# Nanobody recognition of a DGPFAETKE domain protein from Anaeromyxobacter

The surface this nanobody covers, on a DGPFAETKE domain-containing protein from Anaeromyxobacter, is built from helices, the strands beside them and a proline-bearing loop. It mixes methionines and aromatic rings with acidic side chains. All structures and binding changes described here are a model's predictions, not measurements.

Target sequence: MKYLTFMRSSESYRAAPPPQALMEAMGQFIERSFKDGVLADTGGLLPSKDGFRVRLANGKLAVTDGPFSEAKEVIGGWAVIKTATRAEALRVATEFMELHRKHWPGFEGECEVRPIEEYEPAP

Starting nanobody: QVQLVESGGGLVQAGGSLRLSCAASRSKIIYLVMGWYRQAPGKQRELVADISITGRTNYADSVKGRFTIARDNAKNTAYLQMNSLKPEDTAVYYCNARWEWYGTPELWGQGTQVTVSS

A model of the two together, with the target as the first chain:
Amino acid sequence: MKYLTFMRSSESYRAAPPPQALMEAMGQFIERSFKDGVLADTGGLLPSKDGFRVRLANGKLAVTDGPFSEAKEVIGGWAVIKTATRAEALRVATEFMELHRKHWPGFEGECEVRPIEEYEPAP
Amino acid sequence: QVQLVESGGGLVQAGGSLRLSCAASRSKIIYLVMGWYRQAPGKQRELVADISITGRTNYADSVKGRFTIARDNAKNTAYLQMNSLKPEDTAVYYCNARWEWYGTPELWGQGTQVTVSS
């Protein structure tokens, strides 16, 4: 089963590199995740100042350019993970967040995990 | 502390090929986005190509079809294969690395000269 994951946090963390201890531990976690076939794909997002939103409400479209300065939960990166069970997906996401708790005191963020509908190739 | 060392530059005639290498030390590239930038005299540094930790690639329009970026995580090295070289490709080529999710740290090599003669 594949899951779409994405990290939400304040964009203030872009002002400085992550702690070295986090980078080292995360690197080992990523290397292991590739070898185990758990990490299928991943990417970072550019700062929200380069993005925009198009909202449809009450039959009307409104375009809002970034930055999304009031948001404390801006998506900074995404991944697709593949695990045999939901419990395994939870364990992977929990380990990812535990690295932040252990190595980045004061970090606040949320890793959201959503199962992806899987399709067989069209006949 | 991470260091990037470029090699493979030099003088080549138009239509020729070169392969640039960027060897990393004191960190594994498996968790880094690797890239190549170039800067010609009097011009701004521009992206040539980059490759994500999962192998997705991006190329400048001016090099598409002629240049290929690759990574070899086991050798801790990224490569830029440059074919069908033109005098306009003459520049100092810099290796770049960064974390994909955080964009930092952004790391630069010292550069290697590529000169394409007519």

Numbering is sequential along each chain and follows no antibody scheme. Initially, CDR1 rests on the helix carrying target Gly27 and Glu31, CDR2 meets target Phe34, Asp41 and Thr42, and CDR3 spreads from target Pro17 to His100 and Trp104. Each variant is made from the best design so far, called the current lead, and compared with it. All mutations are in the nanobody.

1. Trp101Phe, placed in CDR3 of the starting design, shifts predicted binding unfavorably. The tryptophan lies against target Met26, Ile30, Thr42, Gly43 and Phe96 and hydrogen-bonds to Thr42. Phenylalanine keeps only the packing on target Ile30 and Thr42. In this setting the smaller ring, which has no hydrogen-bond donor, seems to fill the site less well. The mutation is dropped.

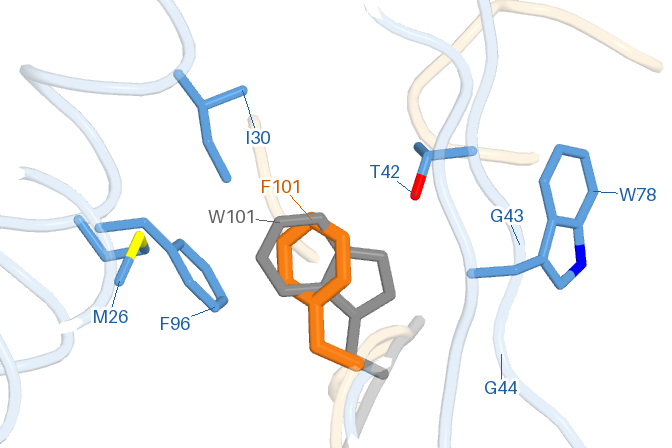
Trp101Phe near target Met26, Ile30, Thr42 and Phe96, with the old side chain gray, the new one orange and target residues blue. Each close-up shows one of several predicted models, with close polar atoms joined by dashes; the discussion ignores those that don't recur across predictions.

2. If Tyr102Arg is made in CDR3, binding is predicted to be much poorer. The tyrosine packs against target Pro18 and Trp104 and hydrogen-bonds to His100. With arginine the model finds no reliable binding arrangement, so the new contacts are unknown. A flexible, charged chain is plausibly a poor substitute for a flat ring among these cyclic side chains. Tyrosine stays.

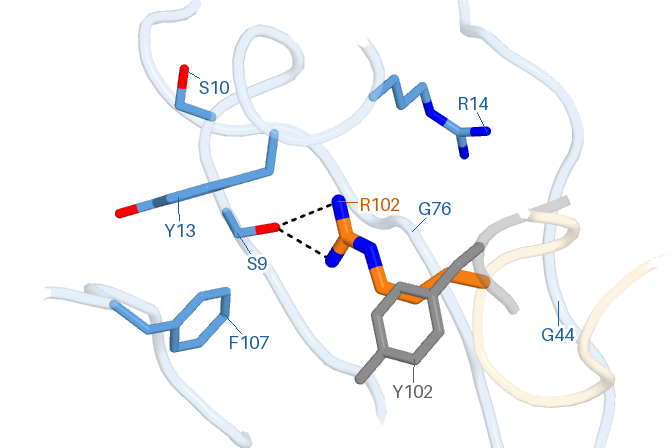
Tyr102Arg with target Ser9, Tyr13, Arg14 and Phe107.

3. The predicted outcome of Ile53Thr, in CDR2, is a loss of binding. Isoleucine touches target Phe34 and Thr42, whereas threonine makes no lasting contact. Both are β-branched, but threonine is shorter and more polar, and probably cannot cover this largely nonpolar patch. The current lead is unchanged.

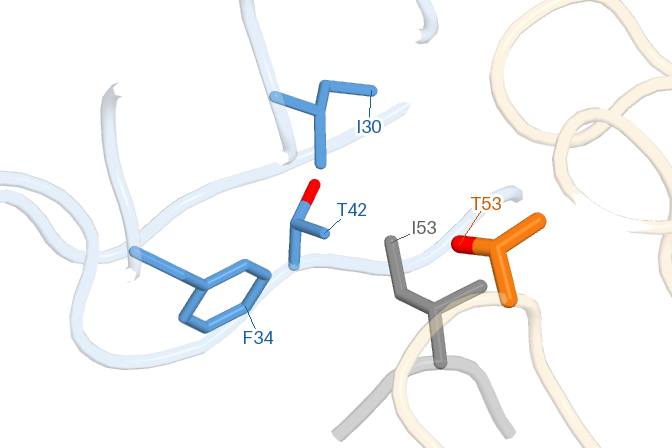
Ile53Thr beside target Ile30, Phe34 and Thr42.

4. The expected effect of Arg56Tyr, also in CDR2, is detrimental to affinity. Arginine forms a salt bridge with target Asp41, hydrogen-bonds to the backbone of Thr42 and leans on Trp78. Tyrosine touches and hydrogen-bonds to Asp41 but loses the other partners, while nanobody Pro105 picks up target Ala15. A neutral hydroxyl apparently cannot replace a charged group that serves both an acid and the neighboring backbone. Arginine is retained.

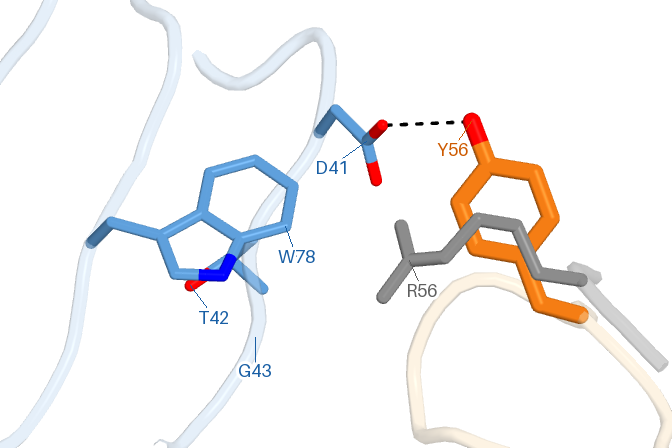
Arg56Tyr with target Asp41, Thr42, Gly43 and Trp78.

5. Should Pro105Leu be made in CDR3, recognition is predicted to improve. Leucine meets the same partners as proline, target Pro17 and Met23, but other contacts change. Nanobody Ile30 gains target Gly27, nanobody Glu100 packs on target Gly44, and nanobody Trp101 hydrogen-bonds to the backbone of target Gly43. Contacts from Trp101 to target Phe96 and from Tyr102 to target Pro18 disappear. Leucine may suit its nonpolar neighbors better, or removing proline's backbone constraint may let the loop resettle. This variant becomes the current lead.

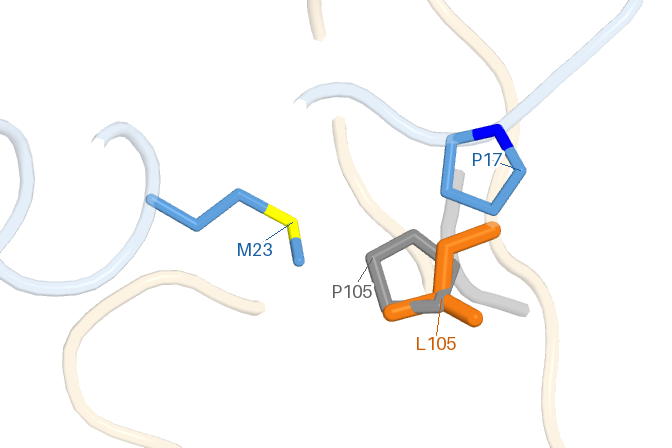
Pro105Leu against target Pro17 and Met23.

6. Thr54Asp in CDR2 and Tyr102Phe in CDR3, placed together in the current lead, shift predicted binding very unfavorably. Thr54 touches target Phe34 and hydrogen-bonds to Asp41. Tyr102 now sits among target Met7, His100, Trp104 and Phe107, still hydrogen-bonded to His100. The variant yields no dependable complex. Aspartate would bring like charge close to target Asp41, and phenylalanine lacks the tyrosine hydroxyl, but the two effects cannot be separated. Neither mutation is kept.

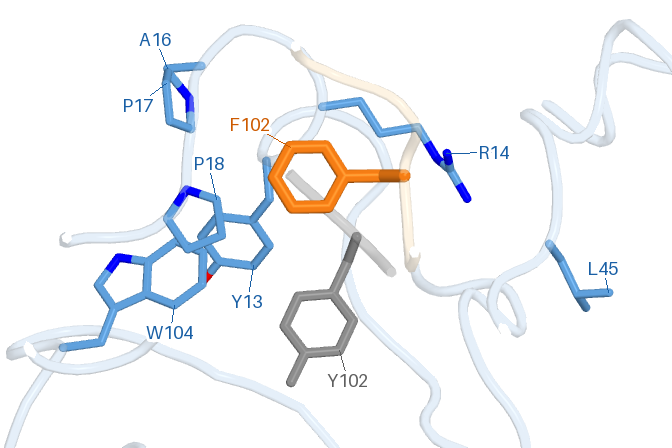
Tyr102Phe, with the variant laid onto the earlier design's pose, near target Tyr13, Pro17, Pro18 and Trp104.

7. If Thr104Pro is made in CDR3, binding is likely to be poorer. Threonine hydrogen-bonds to the backbone of target Arg14, and its own backbone pairs with that of target Ala16. Proline, which has neither a hydroxyl nor an amide hydrogen, merely packs on target Ala16 and Pro17. Nanobody Lys28 gains a salt bridge to target Glu31, and nanobody Ile30 and Ile53 reach target Phe34, but CDR3 loses links to target Gly43, Gly44 and Phe107. Lost hydrogen bonds and a stiffer loop may outweigh the gains. The mutation is discarded.

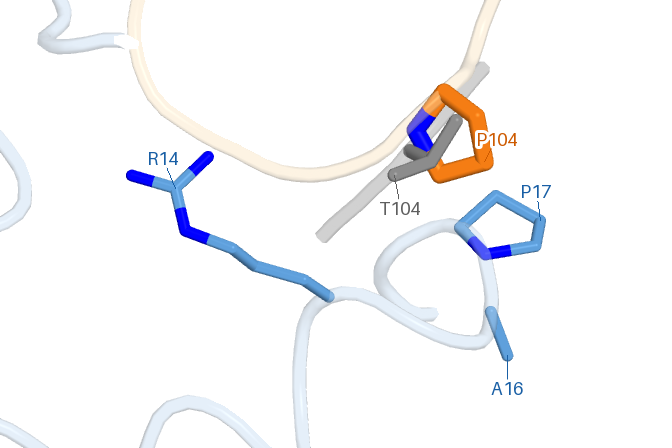
Thr104Pro beside target Arg14, Ala16 and Pro17.

8. The predicted outcome of Tyr31Phe in CDR1 together with Trp101Phe in CDR3 is a gain in binding. Tyr31 lies on target Met23, Glu24 and Gly27, whereas Phe31 has no consistent partner. Trp101 touches target Ile30 and Thr42 and bonds to the Gly43 backbone, whereas Phe101 occupies a nonpolar site formed by target Met7, Met26, Gly76, Gly77 and Phe96. Nanobody Lys28, Ile29 and framework Asn73 gain target Glu24, Met23 and Glu31, respectively. Nanobody Glu100 lets go of target Gly43 and Gly44, and Thr104 loses its bond to target Arg14.

Trp101Phe alone is unfavorable in variant 1, so its effect may depend on Phe31, Leu105 or both. The rearranged interface plausibly explains the gain, but neither mutation can take sole credit. Both enter the current lead.

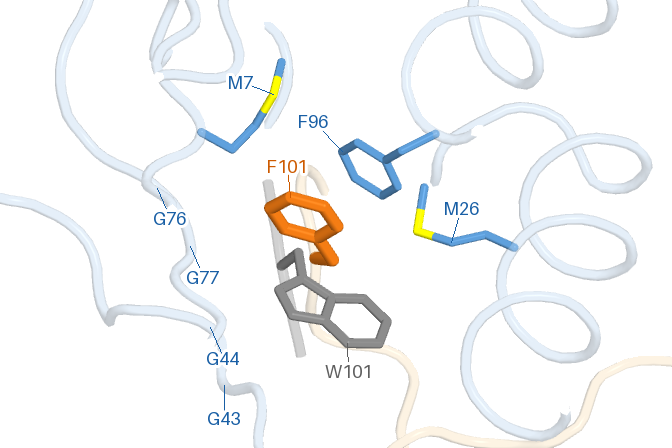
Trp101Phe among target Met7, Met26, Gly76, Gly77 and Phe96.

9. No real effect on affinity is expected from Thr104Val in CDR3. In the current lead the threonine only grazes target Pro17, and valine does the same. With the earlier hydrogen bond to target Arg14 already gone, exchanging a hydroxyl for a methyl group seems to cost nothing. Threonine stays.

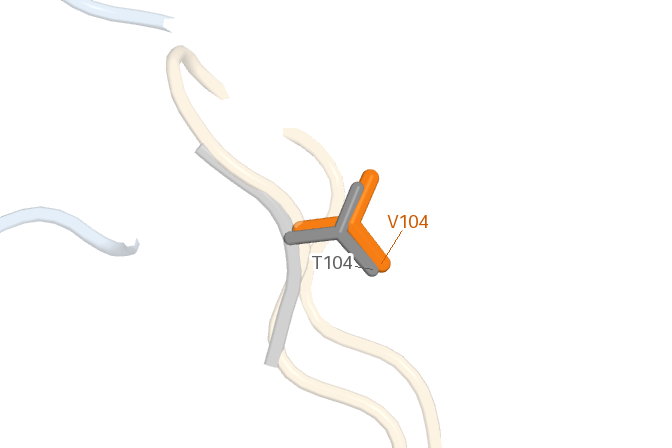
Thr104Val, with no target residue close enough to be drawn.

10. Should Phe31Tyr in CDR1 and Glu100Thr in CDR3 be made together, predicted recognition deteriorates sharply. Neither original residue holds a stable contact. The restored tyrosine packs on target Met23 and Gly27 and hydrogen-bonds to the Met23 backbone, while threonine brushes target Gly43 and Gly44. The nanobody shifts, gaining contacts with target Ala16, Gln20 and Thr42 but losing those made by its own Lys28, Ile29 and Asn73. The new position appears less favorable, though either mutation could be responsible. Both are set aside.

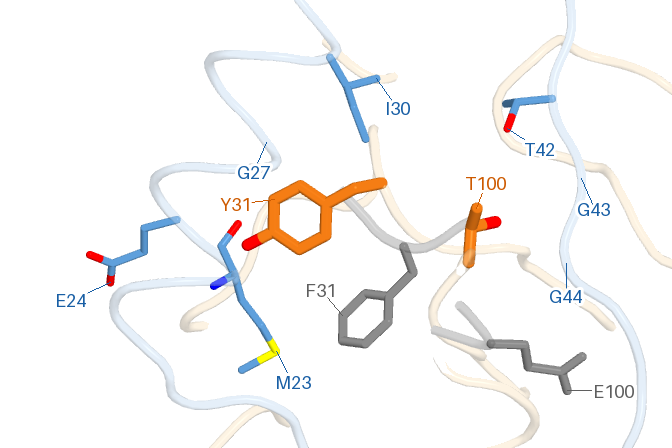
Phe31Tyr and Glu100Thr, with the old binder laid onto the new pose, near target Met23, Gly27, Gly43 and Gly44.

11. Tyr102Asp and Gly103Pro, placed together in CDR3, move predicted binding strongly in the unfavorable direction. Tyr102 packs on target Pro18, His100, Trp104 and Phe107 and hydrogen-bonds to His100, while aspartate retains only Pro18. Gly103 skims target Tyr13, Arg14 and Ala16 through Pro18, whereas proline has no persistent contact. Nanobody Leu105 also loses target Pro17. Removal of the aromatic ring and restriction of the backbone could each contribute. The pair is not carried forward.

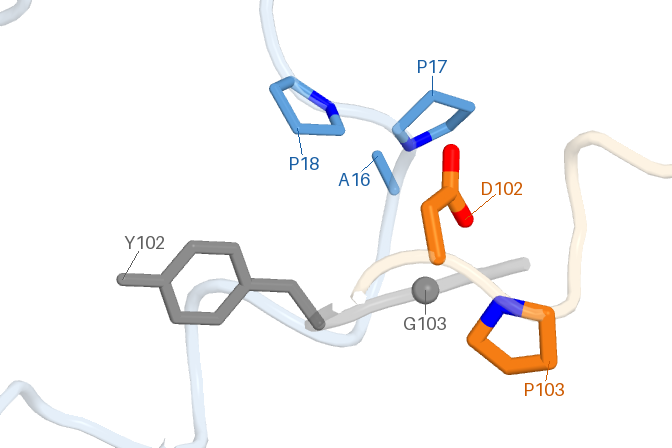
Tyr102Asp and Gly103Pro, with the old binder laid onto the new pose, beside target Ala16, Pro17 and Pro18.

12. If Gly103Lys is made in CDR3, binding is likely to be comparable. Where glycine makes only glancing contact, lysine lies along target Arg14, Ala16 and Pro17. The backbone of nanobody Tyr102 gains a hydrogen bond to target Arg14, but nanobody Trp99 loses target Pro18. The position evidently accepts a long, flexible chain, with gains and losses that may cancel. Glycine remains.

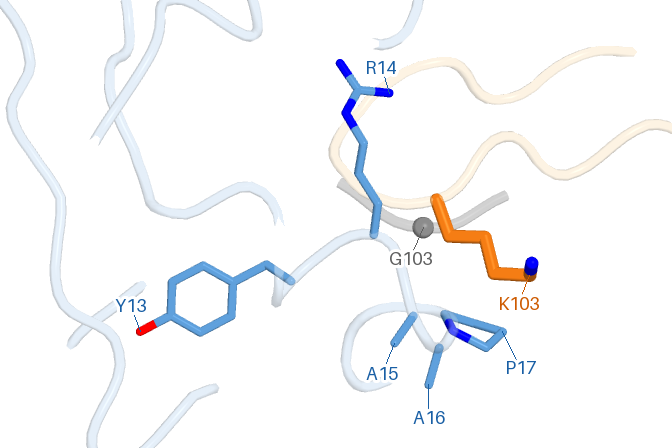
Gly103Lys along target Tyr13, Arg14, Ala16 and Pro17.

13. The predicted outcome of Ile30Glu, in CDR1, is a large loss of binding. The nanobody's isoleucine rests on the target helix at Gly27, Gln28 and Glu31. With glutamate, no trustworthy arrangement emerges. A likely reason is that the mutation replaces nonpolar packing with a negative charge next to target Glu31. Isoleucine is kept.

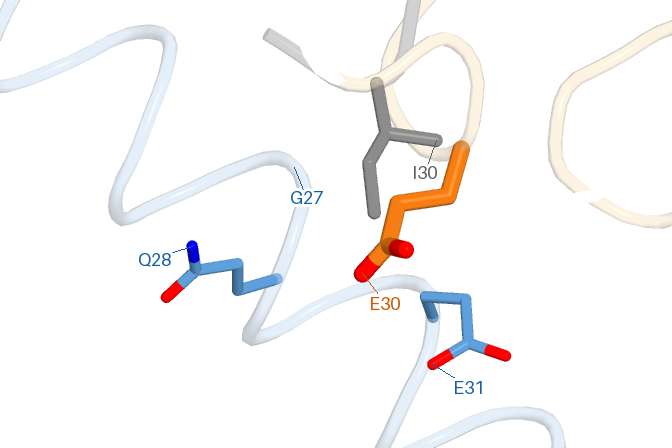
Ile30Glu, with the variant laid onto the earlier design's pose, facing target Gly27, Gln28 and Glu31.

14. The expected effect on affinity of Thr54Val, in CDR2, is negligible. Threonine touches target Phe34 and hydrogen-bonds to Asp41. The similarly shaped valine gives up that bond but packs on target Phe34, Leu39 and Asp41. The hydrogen bond thus appears dispensable, perhaps offset by the added packing. The current lead stands.

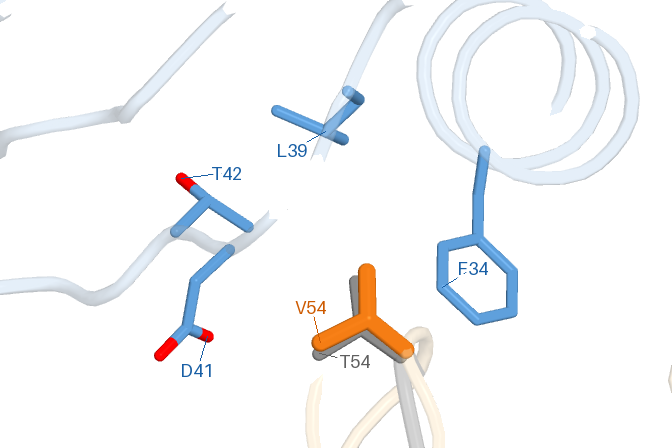
Thr54Val with target Phe34, Leu39, Asp41 and Thr42.

15. Should Gly103Leu be made in CDR3, recognition is predicted to deteriorate greatly. Leucine turns glycine's light touch into packing on target Ala16 and Pro17, while in CDR2, nanobody Arg56 loses its hydrogen bond to the target Thr42 backbone. Since lysine is tolerated here, size alone is no explanation. Branching may be harder to accommodate, but the contacts do not account for so large a loss. The mutation is dropped.

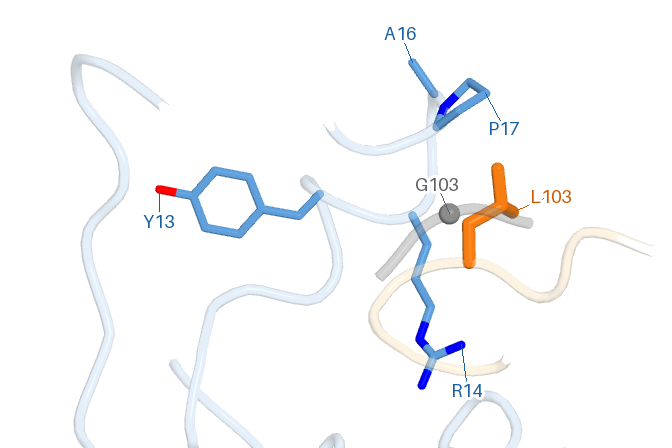
Gly103Leu near target Tyr13, Arg14, Ala16 and Pro17.

16. Ile53Gly, placed in CDR2 of the current lead, shifts predicted binding very unfavorably. The isoleucine now packs on target Gly27 and Ile30. Glycine makes no sustained contact, and neighboring nanobody Thr54 loses its bond to target Asp41. Together with the threonine in variant 3, this suggests that the position needs enough nonpolar bulk to reach the helix. Isoleucine stays.

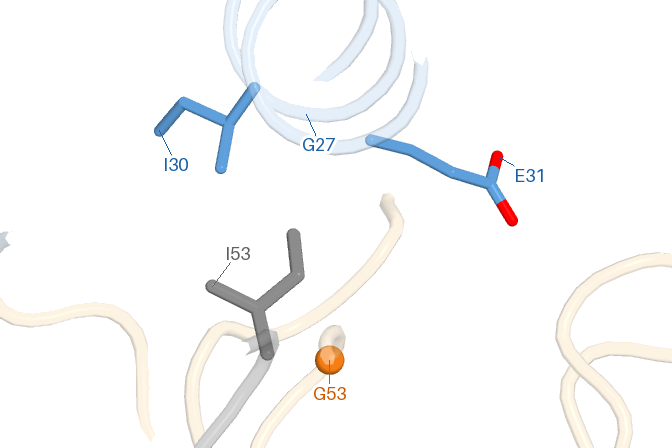
Ile53Gly opposite target Gly27, Ile30 and Glu31.

17. If Lys28Arg is made in CDR1, binding is expected to be much the same. Both side chains lie against target Glu24 without forming a salt bridge. Either long, basic residue seems adequate for this contact, and lysine is retained.

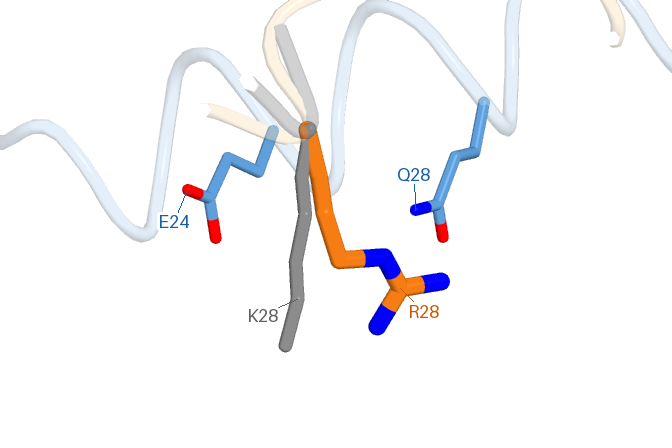
Lys28Arg beside target Glu24 and Gln28.

18. The predicted outcome of Trp99Val, in CDR3, is a severe loss of binding. The broad indole spans target Pro18, Met23 and Met26, none of which valine holds. Nanobody Phe101 also loses target Gly77. Hydrophobic character alone appears insufficient, and the large ring may also help to position the rest of the loop. The mutation is not kept.

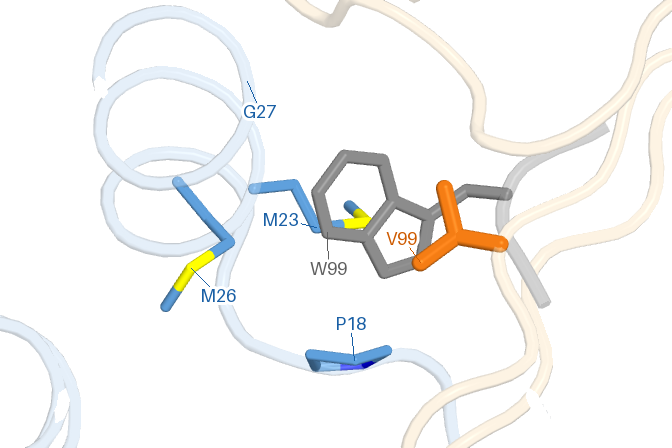
Trp99Val with target Pro18, Met23, Met26 and Gly27.

The best design overall is variant 8, which carries Tyr31Phe, Trp101Phe and Pro105Leu. Its interface is modelled with confidence, and it is predicted to bind far better than the starting nanobody.

Final nanobody: QVQLVESGGGLVQAGGSLRLSCAASRSKIIFLVMGWYRQAPGKQRELVADISITGRTNYADSVKGRFTIARDNAKNTAYLQMNSLKPEDTAVYYCNARWEFYGTLELWGQGTQVTVSS

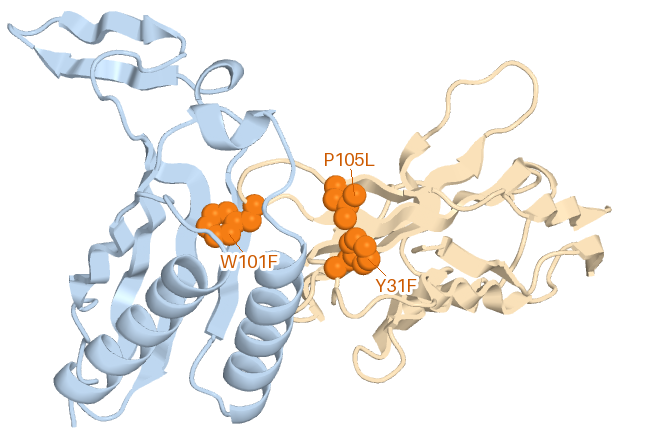
The whole final complex, with the target pale blue, the nanobody pale orange and the side chains that differ from the start as orange spheres.

For this target, the predictions favor an aromatic CDR3. They call for a broad ring at nanobody position 99, over target Pro18, Met23 and Met26, and a tyrosine at 102, against target His100, Trp104 and Phe107. Phenylalanine at 101 suits the site between target Met7, Met26 and Phe96, but is favored only in the company of nanobody Phe31 and Leu105. That leucine, on target Pro17 and Met23, is preferred to proline.

Outside CDR3, the predictions favor isoleucines at nanobody positions 30 and 53, against the target helix, and arginine at 56, paired with target Asp41. There is more latitude at 28 (lysine or arginine), at 54 and 104 (threonine or valine) and at 103 (glycine or lysine). The changes to avoid are an acid at 30, smaller side chains at 53 or 99, tyrosine at 56, arginine at 102, leucine at 103 and proline at 104. Acids at 54 and 102 are also suspect, although each is tested only alongside another mutation.